# A nanobody at a mixed seam: charge and grease on a thiamine-binding protein domain

How does a binder settle on a surface where acids, bases and small greasy patches sit side by side? The target here is a thiamine-binding protein domain-containing protein from Nitrospinota, and the sequence shown may be one domain of it. At the site, two helices carry acids (E22, E28, E29, D57), bases (R26, K61) and the small greasy A30 and V65. Beside them lie a loop with C31 and F32, and a strand running from I44 through K45 and L46 to D47. A side chain that pleases one of these neighbors can easily offend the next.

The binder is a nanobody. The structures and all the effects on binding described here are inferred by computation, not observed in an experiment. Residues are numbered sequentially along each chain shown, not by an antibody scheme.

Target sequence: MATFNVLIVAEFNGIAEEAEKEVFLRLEEACFERIPTLSRAWEIKLDAPDEAEAKNDAIEKFVNVCRTNPFELRMVVQSGTGLVIRRKKEFEP

Starting nanobody: QVQLQESGGGLVQPGGSLRLSCAASGTTSSFEVMGWYRQAPGKERELVASILSPRNIKYAESVEGRFTISRDNVKNTLYLQMNSLKPEDTAMYYCRDIFRDSWGQGTQVTVSS

Modelled complex:
């Protein structure tokens, strides 16, 4: 068993505004941490025997939160044992 | 299917402590994310704390540093240790299995001088 940091970036195509707010709230309640430098990215820490099971577990949890609302979910998932690096840079003319 | 039973509520003076328990029955292999919620009169139900693992815990800002969520996987019991209680902590407290969207019946906590 190891602790993995699983990154999820998602699109919520066709979701109603109120349903999106509900999904985001439930993701936070389910210990998904929204990545503040992006609009639709989350991180979750999971204990799993390997990286593949950590990813599958994260996907299942994320989908479980989403499935009560009609929309198309698209997502990319990556994991590792290191922290997700977050950067914000403002570029001015 | 999981069934949840809260206990440990009661009347306590400001500054006091209570420990809430939530016993779970049914399948224990599906204990994923558990949470404590509360609802004060005239207010919406709000998350107090949730736990995925001992290293992945979330608290509401209003209770951080005062409340501690934990669980015992051998006893299938979720706990909420509430210290330094304030009158604004008065509410019905509910245990929830977040992924199954299953709720207990609630236990009343009243903080009053």
């Amino acid at each position: 068993m190891a602790t993995f940091n699983v990154l999820i970036v998602a699109e919520f195509n066709g979701i109603a505004e109120e349903a999106e707010k509900e999904v985001f709230l439930r993701l936070e309640e389910a210990c998904f941490e929204r990545i503040p430098t992006l609009s639709r990215a989350w991180e979750i820490k999971l204990d799993a025997p390997d990286e593949a099971e950590a990813k599958n577990d994260a996907i299942e949890k994320f989908v479980n939160v989403c499935r009560t609302n009609p929309f198309e979910l698209r997502m990319v998932v990556q994991s590792g044992t290191g922290l997700v690096i977050r950067r914000k840079k403002e570029f001015e003319p | 299917q999981v069934q949840l039973q809260e206990s440990g509520g009661g009347l306590v003076q400001p500054g006091g402590s209570l420990r809430l328990s939530c016993a779970a029955s049914g399948t224990t292999s599906s204990f994923e994310v558990m949470g404590w919620y509360r609802q004060a009169p005239g207010k919406e139900r709000e998350l107090v704390a949730s736990i995925l693992s001992p290293r992945n815990i979330k608290y509401a800002e209003s209770v951080e540093g005062r409340f501690t969520i934990s669980r015992d996987n051998v006893k299938n019991t979720l706990y909420l240790q509430m210290n330094s209680l304030k009158p604004e902590d008065t509410a019905m407290y509910y245990c929830r299995d977040i992924f199954r969207d299953s709720w207990g019946q609630g236990t009343q906590v009243t903080v009053s001088s």

In the starting model, the binder's CDR3 lies along the target's first helix, near R26, E29 and A30. CDR2 spans that helix, the loop and the strand, and CDR1 sits near A30, D57 and K61. Each trial edits the parent sequence, meaning the best design so far.

## The tip of CDR3 and its surroundings

Q: Trial 1 makes the edit F99E near the end of CDR3. What happens when an acid replaces an aromatic ring here?

A: The edit ranks far better and is carried forward. The binder's F99 lies against the target's A30, K61 and V65. E99 instead forms a salt bridge with K61 and a hydrogen bond with N64, while its backbone hydrogen-bonds to R26. A likely reason is that a polar chain suits these neighbors better than a bulky greasy one, though this trial cannot separate gaining the charge from losing the ring.

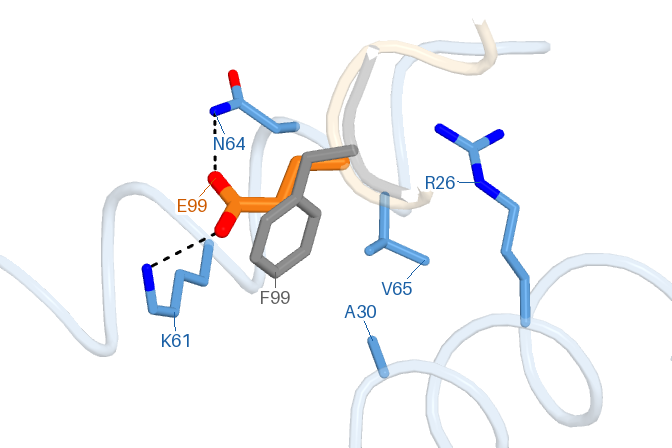
F99E in close-up, with the old side chain in gray, the new one in orange and the target's R26, A30, K61, N64 and V65 in blue. Only one of the repeated predictions is pictured each time, with dashes for its possible hydrogen bonds; only those that persist from model to model count as bonds in the text.

Q: Trial 2 combines S50A in CDR2 with R96L and I98Y in CDR3. How does the parent sequence take all three?

A: The combination is predicted to bind far more weakly, and the parent sequence stays as it was. In the parent, S50 hydrogen-bonds to the backbone of the target's E29, R96 forms a salt bridge with E29 despite sitting close to the like-charged R26, and I98 rests against E29 and A30 while its backbone hydrogen-bonds to R26. The model finds no reliable placement for the variant. Neither A50 nor L96 can replace the polar side-chain contacts, which may contribute, but the trial cannot assign blame among the three edits.

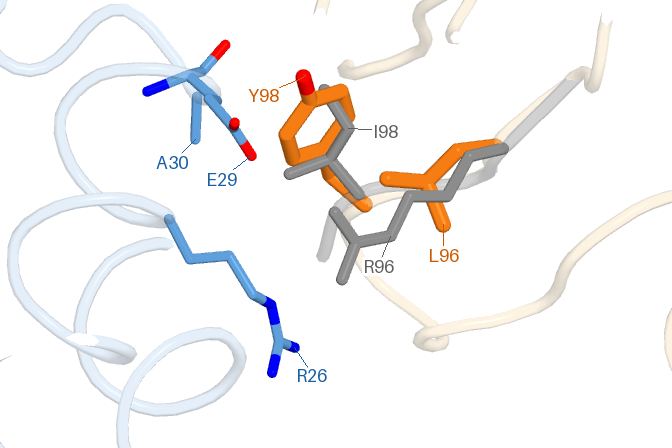
I98Y and R96L laid onto the earlier design's pose, beside the target's R26, E29 and A30.

## CDR2 and CDR1 around the loop and strand

Q: Trial 3 makes the edit N56P in CDR2. Can proline stand in for asparagine beside the target's loop?

A: It ranks far worse here, so N56 stays. N56 touches the target's C31 and hydrogen-bonds to the backbone of K45. Proline's side chain cannot make that hydrogen bond, which is one possible cause. With no trustworthy pose for the variant, the contacts do not settle the matter.

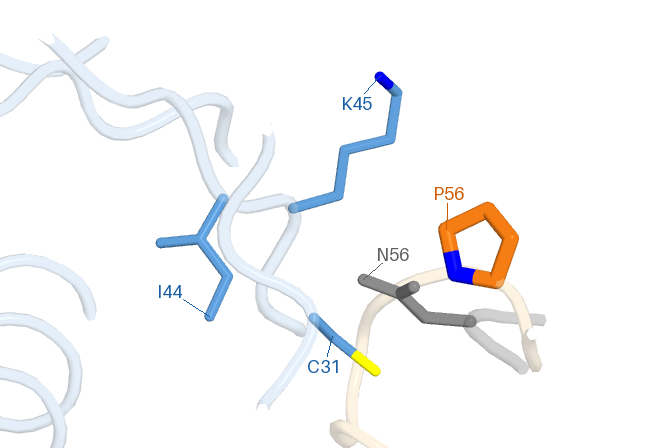
N56P laid onto the earlier design's pose, beside the target's C31, I44 and K45.

Q: Trial 4 makes the edit V33F in CDR1. Does a larger greasy side chain improve on valine?

A: No: computed binding goes down by a large margin, and V33 is kept. The valine nestles against the target's A30 and K61. Phenylalanine is also greasy but considerably bigger, so the likely problem is size rather than polarity. The variant has no dependable pose in which to check this.

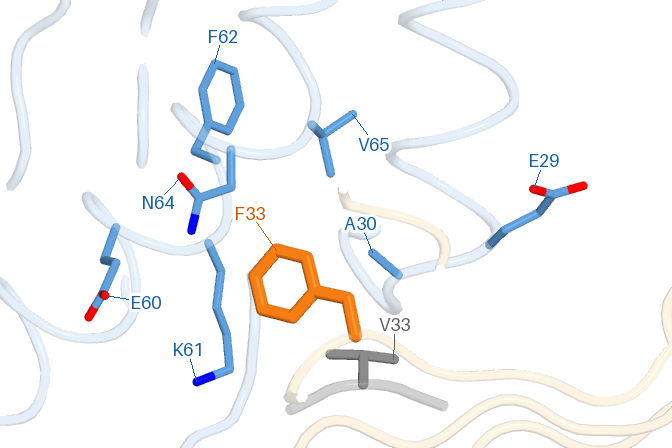
V33F in close-up, with the target's E29, A30, E60, K61, F62, N64 and V65.

Q: Trial 5 makes the edit L52Y in CDR2. What does an aromatic ring with a hydroxyl do where leucine sits?

A: It ranks better, and Y52 joins the parent sequence. L52 touches the target's C31, I44, L46 and K61. Y52 keeps all four, adds F32 and D57, and hydrogen-bonds to D57. Tyrosine plausibly suits this spot because it is both greasy enough for the loop and strand and polar enough for the acid. Nearby, the binder's R55 now touches D47, N56 reaches I44 and E99 touches N64, although E99 loses its salt bridge with K61.

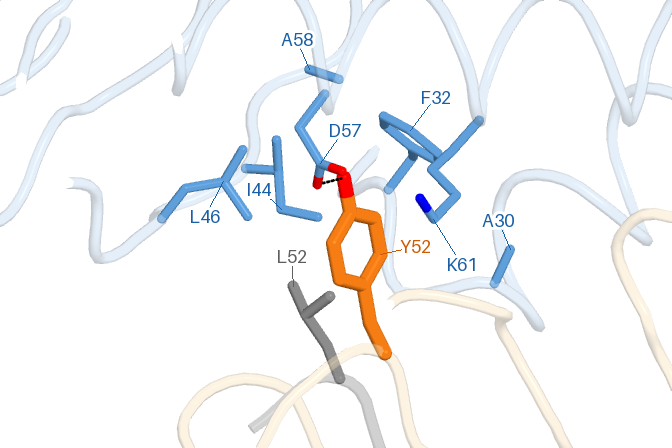
L52Y in close-up, with the target's A30, F32, I44, L46, D57, A58 and K61.

## From the center of CDR2 along CDR3

Q: Trial 6 combines Y52R in CDR2 with R96K and D101S in CDR3. Can the interface absorb these changes in charge and shape?

A: The set is computed to be strongly unfavorable, and none of it is kept. Y52 is the broad contact just described. R96 pairs with the target's E29, and D101 touches R26 while sitting close to the like-charged E22. Lysine preserves the positive charge at 96, whereas Y52R gives up an aromatic ring, a plausible source of trouble. No confident model of the variant exists, however, and the edits are not tested separately.

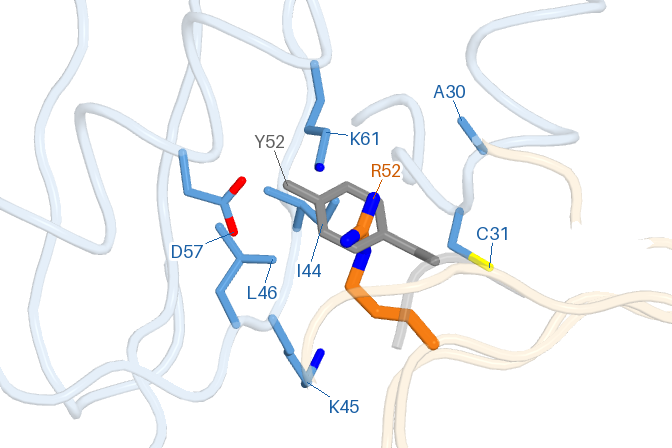
Y52R in close-up, with the target's A30, C31, I44, K45, L46, D57 and K61.

Q: Trial 7 makes the edit I98P in CDR3. Will proline serve in isoleucine's place against the helix?

A: It is predicted to bind far more weakly, so I98 remains. The isoleucine lies against the target's E29 and A30, and its backbone hydrogen-bonds to R26. Proline has a smaller greasy side chain and may fill this space less well. The model cannot place the variant with confidence, so the fate of each contact is unknown.

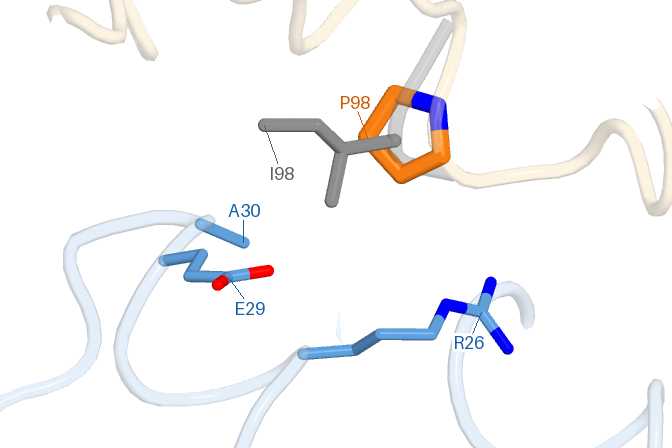
I98P laid onto the earlier design's pose, beside the target's R26, E29 and A30.

Q: Trial 8 makes the edit E99A in CDR3. How much does the acid's side chain contribute?

A: Little, by this prediction: the variant ranks about the same, and E99 stays in the parent sequence. Alanine loses the side chain's contacts with the target's K61 and N64, including the hydrogen bond to N64, but the backbone hydrogen bond to R26 survives. The binder's K58 also comes to touch C31. The inference is that a charge at 99 is not essential, and that removing the bulky phenylalanine may explain much of the gain from F99E.

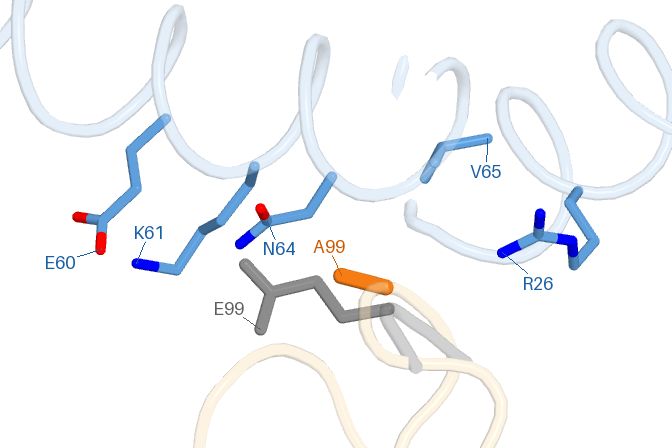
E99A in close-up, with the target's R26, E60, K61, N64 and V65.

## The two ends of CDR2

Q: Trial 9 makes the edit S50R at the start of CDR2. Could a long, positive side chain work beside the target's E29?

A: It ranks far worse, and S50 stays. The serine hydrogen-bonds to the backbone of E29. Opposite charges might seem to favor arginine here, so charge alone does not explain the result. Arginine's much greater size is the likelier obstacle, though the variant yields no pose firm enough to show a clash.

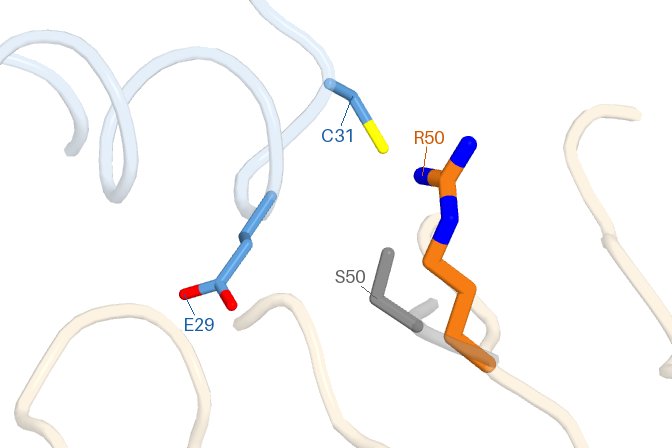
S50R in close-up, with the target's E29 and C31.

Q: Trial 10 makes the edit R55S in CDR2. What if arginine's reach toward the strand is cut short?

A: Predicted binding is essentially unchanged, and R55 is retained. The arginine forms a salt bridge with the target's D47, hydrogen-bonds to T3 and touches K45. The serine keeps only a hydrogen bond to D47. Elsewhere, the binder's Y52 loses its touch on D57 and N56 its touch on I44. The salt bridge therefore seems to add little to the prediction, perhaps because serine still offers D47 a polar partner.

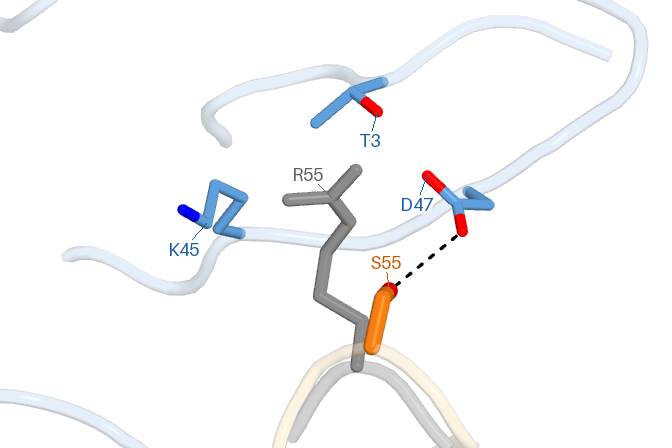
R55S in close-up, with the target's T3, K45 and D47.

## The leading edge of CDR1

Q: Trial 11 makes the edit F31L in CDR1. Does the aromatic ring at this position matter?

A: The variant ranks level with the parent sequence, which keeps F31. The phenylalanine's listed contact is a hydrogen bond from its backbone to the target's K61, not one made by the ring. L31 has no lasting contact with the target. Losing that single backbone contact appears to cost little in the model.

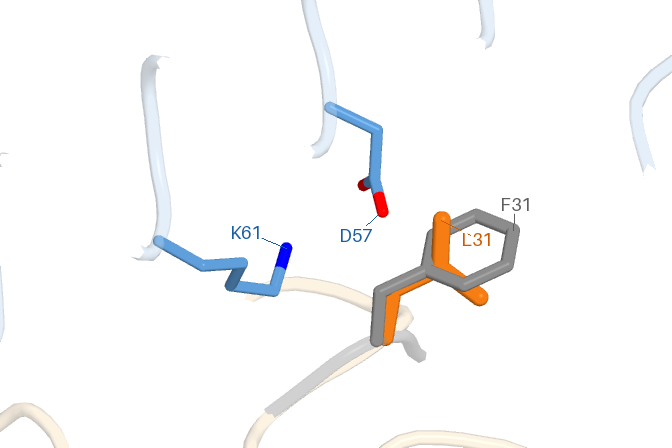
F31L in close-up, with the target's D57 and K61.

Q: Trial 12 makes the edit T28G, still in CDR1. Does trimming this side chain disturb the interface?

A: Computed binding holds steady, and T28 is kept. Neither threonine nor glycine has a stable contact with the target, which fits the flat result. Small shifts appear in CDR3: E99 comes close to the like-charged E60 of the target, while D101 is no longer close to E22.

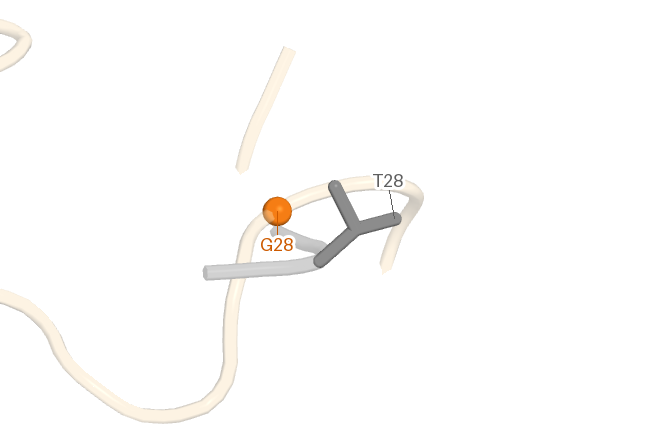
T28G in close-up, where no target residue is close enough to be drawn.

Q: Trial 13 makes the edit S29T, one position further along. Does an extra methyl group find anything to touch?

A: It does not, and the variant is predicted to bind about as well as its parent. S29 stays. Both side chains are small and polar, and neither holds a steady contact with the target, so little change is expected.

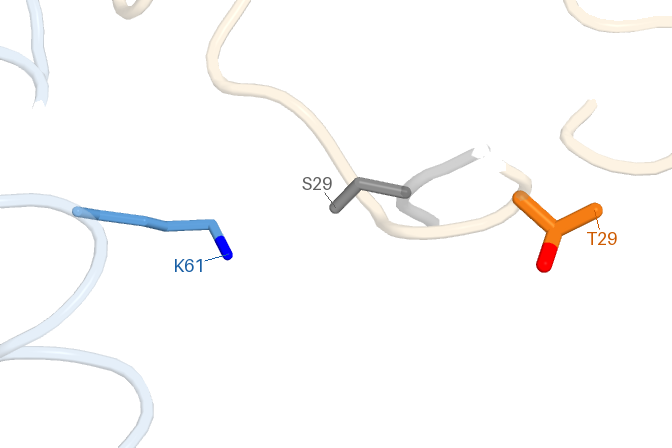
S29T in close-up, with the target's K61.

## CDR2 over the loop and strand

Q: Trial 14 makes the edit Y52Q. Can a polar chain without a ring do tyrosine's work?

A: It is computed to be far less favorable, and Y52 remains. Here the model does show what changes. Q52 still touches the target's C31 and L46 but loses F32, I44, D57 and K61, along with the hydrogen bond to D57. The binder's R55, N56 and E99 also lose contacts with D47, I44 and N64, although E99 regains its salt bridge with K61. Glutamine lacks the greasy ring that probably lets tyrosine cover this patch.

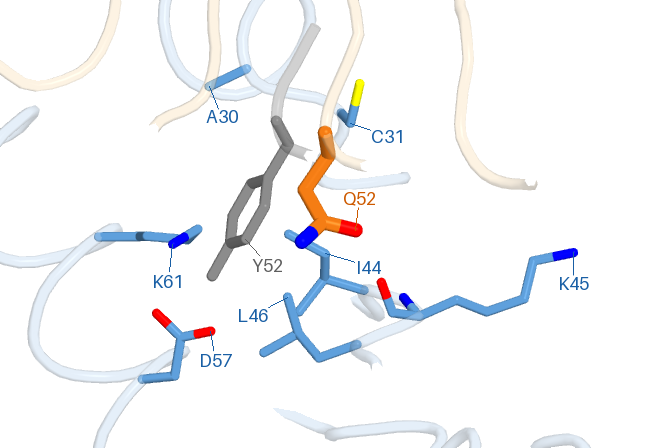
Y52Q in close-up, with the target's A30, C31, I44, K45, L46, D57 and K61.

Q: Trial 15 combines S29A in CDR1, N56P in CDR2 and D101N in CDR3. What does the trio do to the parent sequence?

A: It ranks better, and all three edits are carried forward. P56 still touches the target's C31 and I44 but gives up the hydrogen bond to the backbone of K45. N101 keeps its contact with R26 without placing a negative charge near E22, which may help. Position 29 has no steady contact before or after. Meanwhile, the binder's E32 gains a salt bridge with K61, though it also lies close to the like-charged D57. The credit cannot be divided among the edits. N56P fares badly alone in trial 3, where position 52 is still leucine, so its effect may depend on the surrounding sequence.

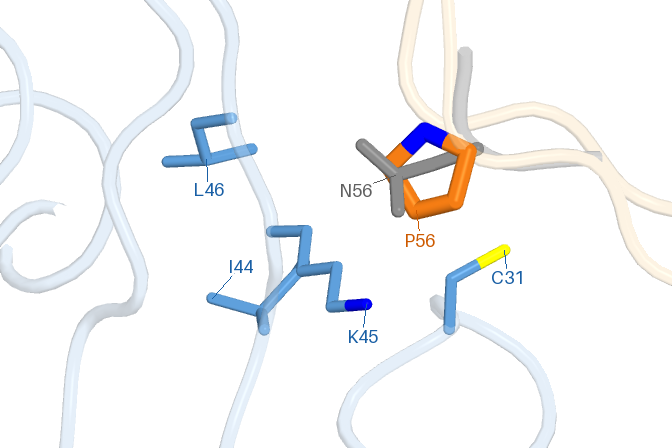
N56P in close-up, with the target's C31, I44, K45 and L46.

## CDR3 beside R26, and the outer contacts

Q: Trial 16 makes the edit I98Y on its own, after its appearance in a group in trial 2. Is tyrosine acceptable here by itself?

A: It ranks far worse, and I98 stays. The isoleucine lies against the target's R26, E29 and A30, with its backbone hydrogen-bonded to R26. Tyrosine is larger and more polar, so it probably fits this snug greasy contact poorly. The variant has no pose that can be trusted, but this trial shows that I98Y alone is enough for a large predicted loss.

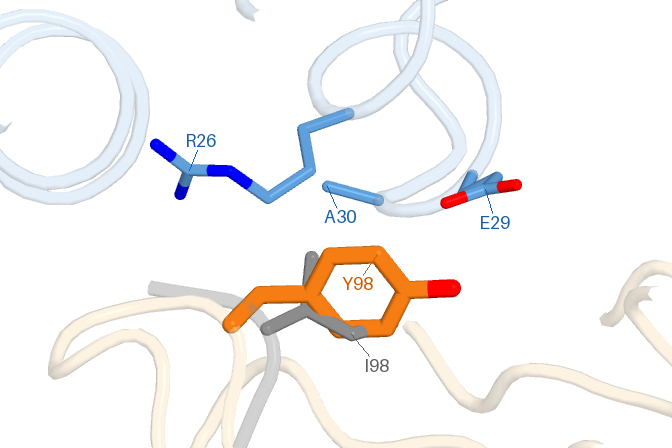
I98Y laid onto the earlier design's pose, beside the target's R26, E29 and A30.

Q: Trial 17 makes the edit N101A in CDR3. Does asparagine's polar group earn its place?

A: Not visibly: the two rank about the same, and N101 is kept. Both side chains touch the target's R26. Since alanine manages this without a polar group, a small uncharged residue seems sufficient.

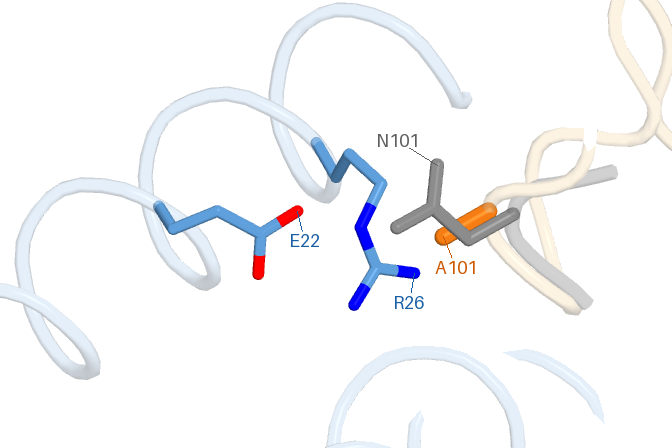
N101A in close-up, with the target's E22 and R26.

Q: Trial 18 combines E32D in CDR1 with R55Y and I57T in CDR2. Do these three substitutions suit the edges of the site?

A: Together they are predicted to bind far more weakly, and none is adopted. E32 forms a salt bridge with the target's K61, R55 forms one with D47, and I57 makes only a faint contact with C31. Aspartate keeps the charge of E32 but is shorter, which may weaken its reach to K61. The variant has no reliable pose, and the trial does not isolate any of the edits.

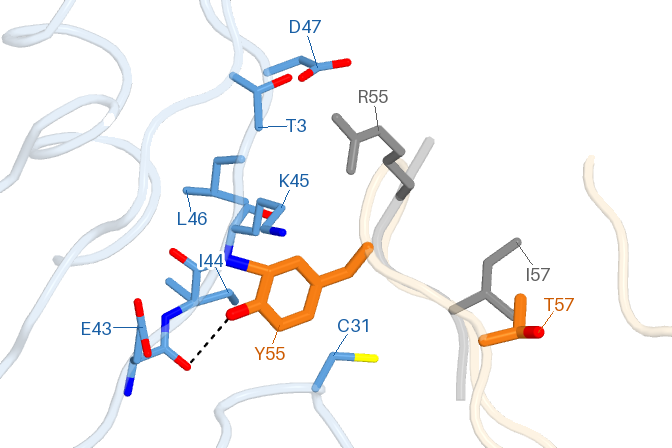
R55Y and I57T in close-up, with the target's T3, C31, E43, I44, K45, L46 and D47.

## The assembled interface

The best design overall is the parent sequence left by trial 15. It carries S29A, L52Y, N56P, F99E and D101N, and is predicted to bind far more tightly than the starting nanobody.

Final nanobody: QVQLQESGGGLVQPGGSLRLSCAASGTTASFEVMGWYRQAPGKERELVASIYSPRPIKYAESVEGRFTISRDNVKNTLYLQMNSLKPEDTAMYYCRDIERNSWGQGTQVTVSS

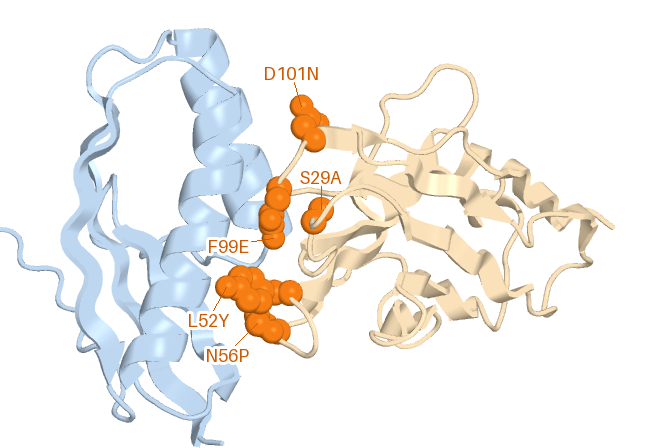
The whole final complex, with the target in pale blue, the binder in pale orange and the side chains that differ from the start as orange spheres.

## What this target wants from a binder

The predictions favor a compact greasy contact on the first helix, flanked by well-placed polar groups. At binder position 98, isoleucine suits the target's R26, E29 and A30, while proline and tyrosine both fare far worse. Position 33 favors valine over the larger phenylalanine. Position 50 favors a small serine that can reach the backbone of E29. Arginine fails there, and alanine has been tried only within a group.

Position 52 wants an aromatic residue with a polar end. Tyrosine bridges the loop, the strand and D57 better than leucine and far better than glutamine. Arginine also appears in a losing group, but its own effect is not isolated.

Near K61 and N64, position 99 should avoid a bulky aromatic. Glutamate and alanine rank alike, so the acid looks useful but optional. At position 101, a small uncharged residue is enough beside R26, and avoiding a negative charge near E22 is reasonable but unproven.

The salt bridges from R96 to E29 and from E32 to K61 are worth keeping as a precaution, since changes there have been tried only in groups. R55 can become serine at little predicted cost. Proline at 56 is acceptable in the final setting but not in the earlier one, so it should be tested alongside its neighbors. Positions 28, 29 and 31 offer little leverage, and effort is better spent on the central contacts.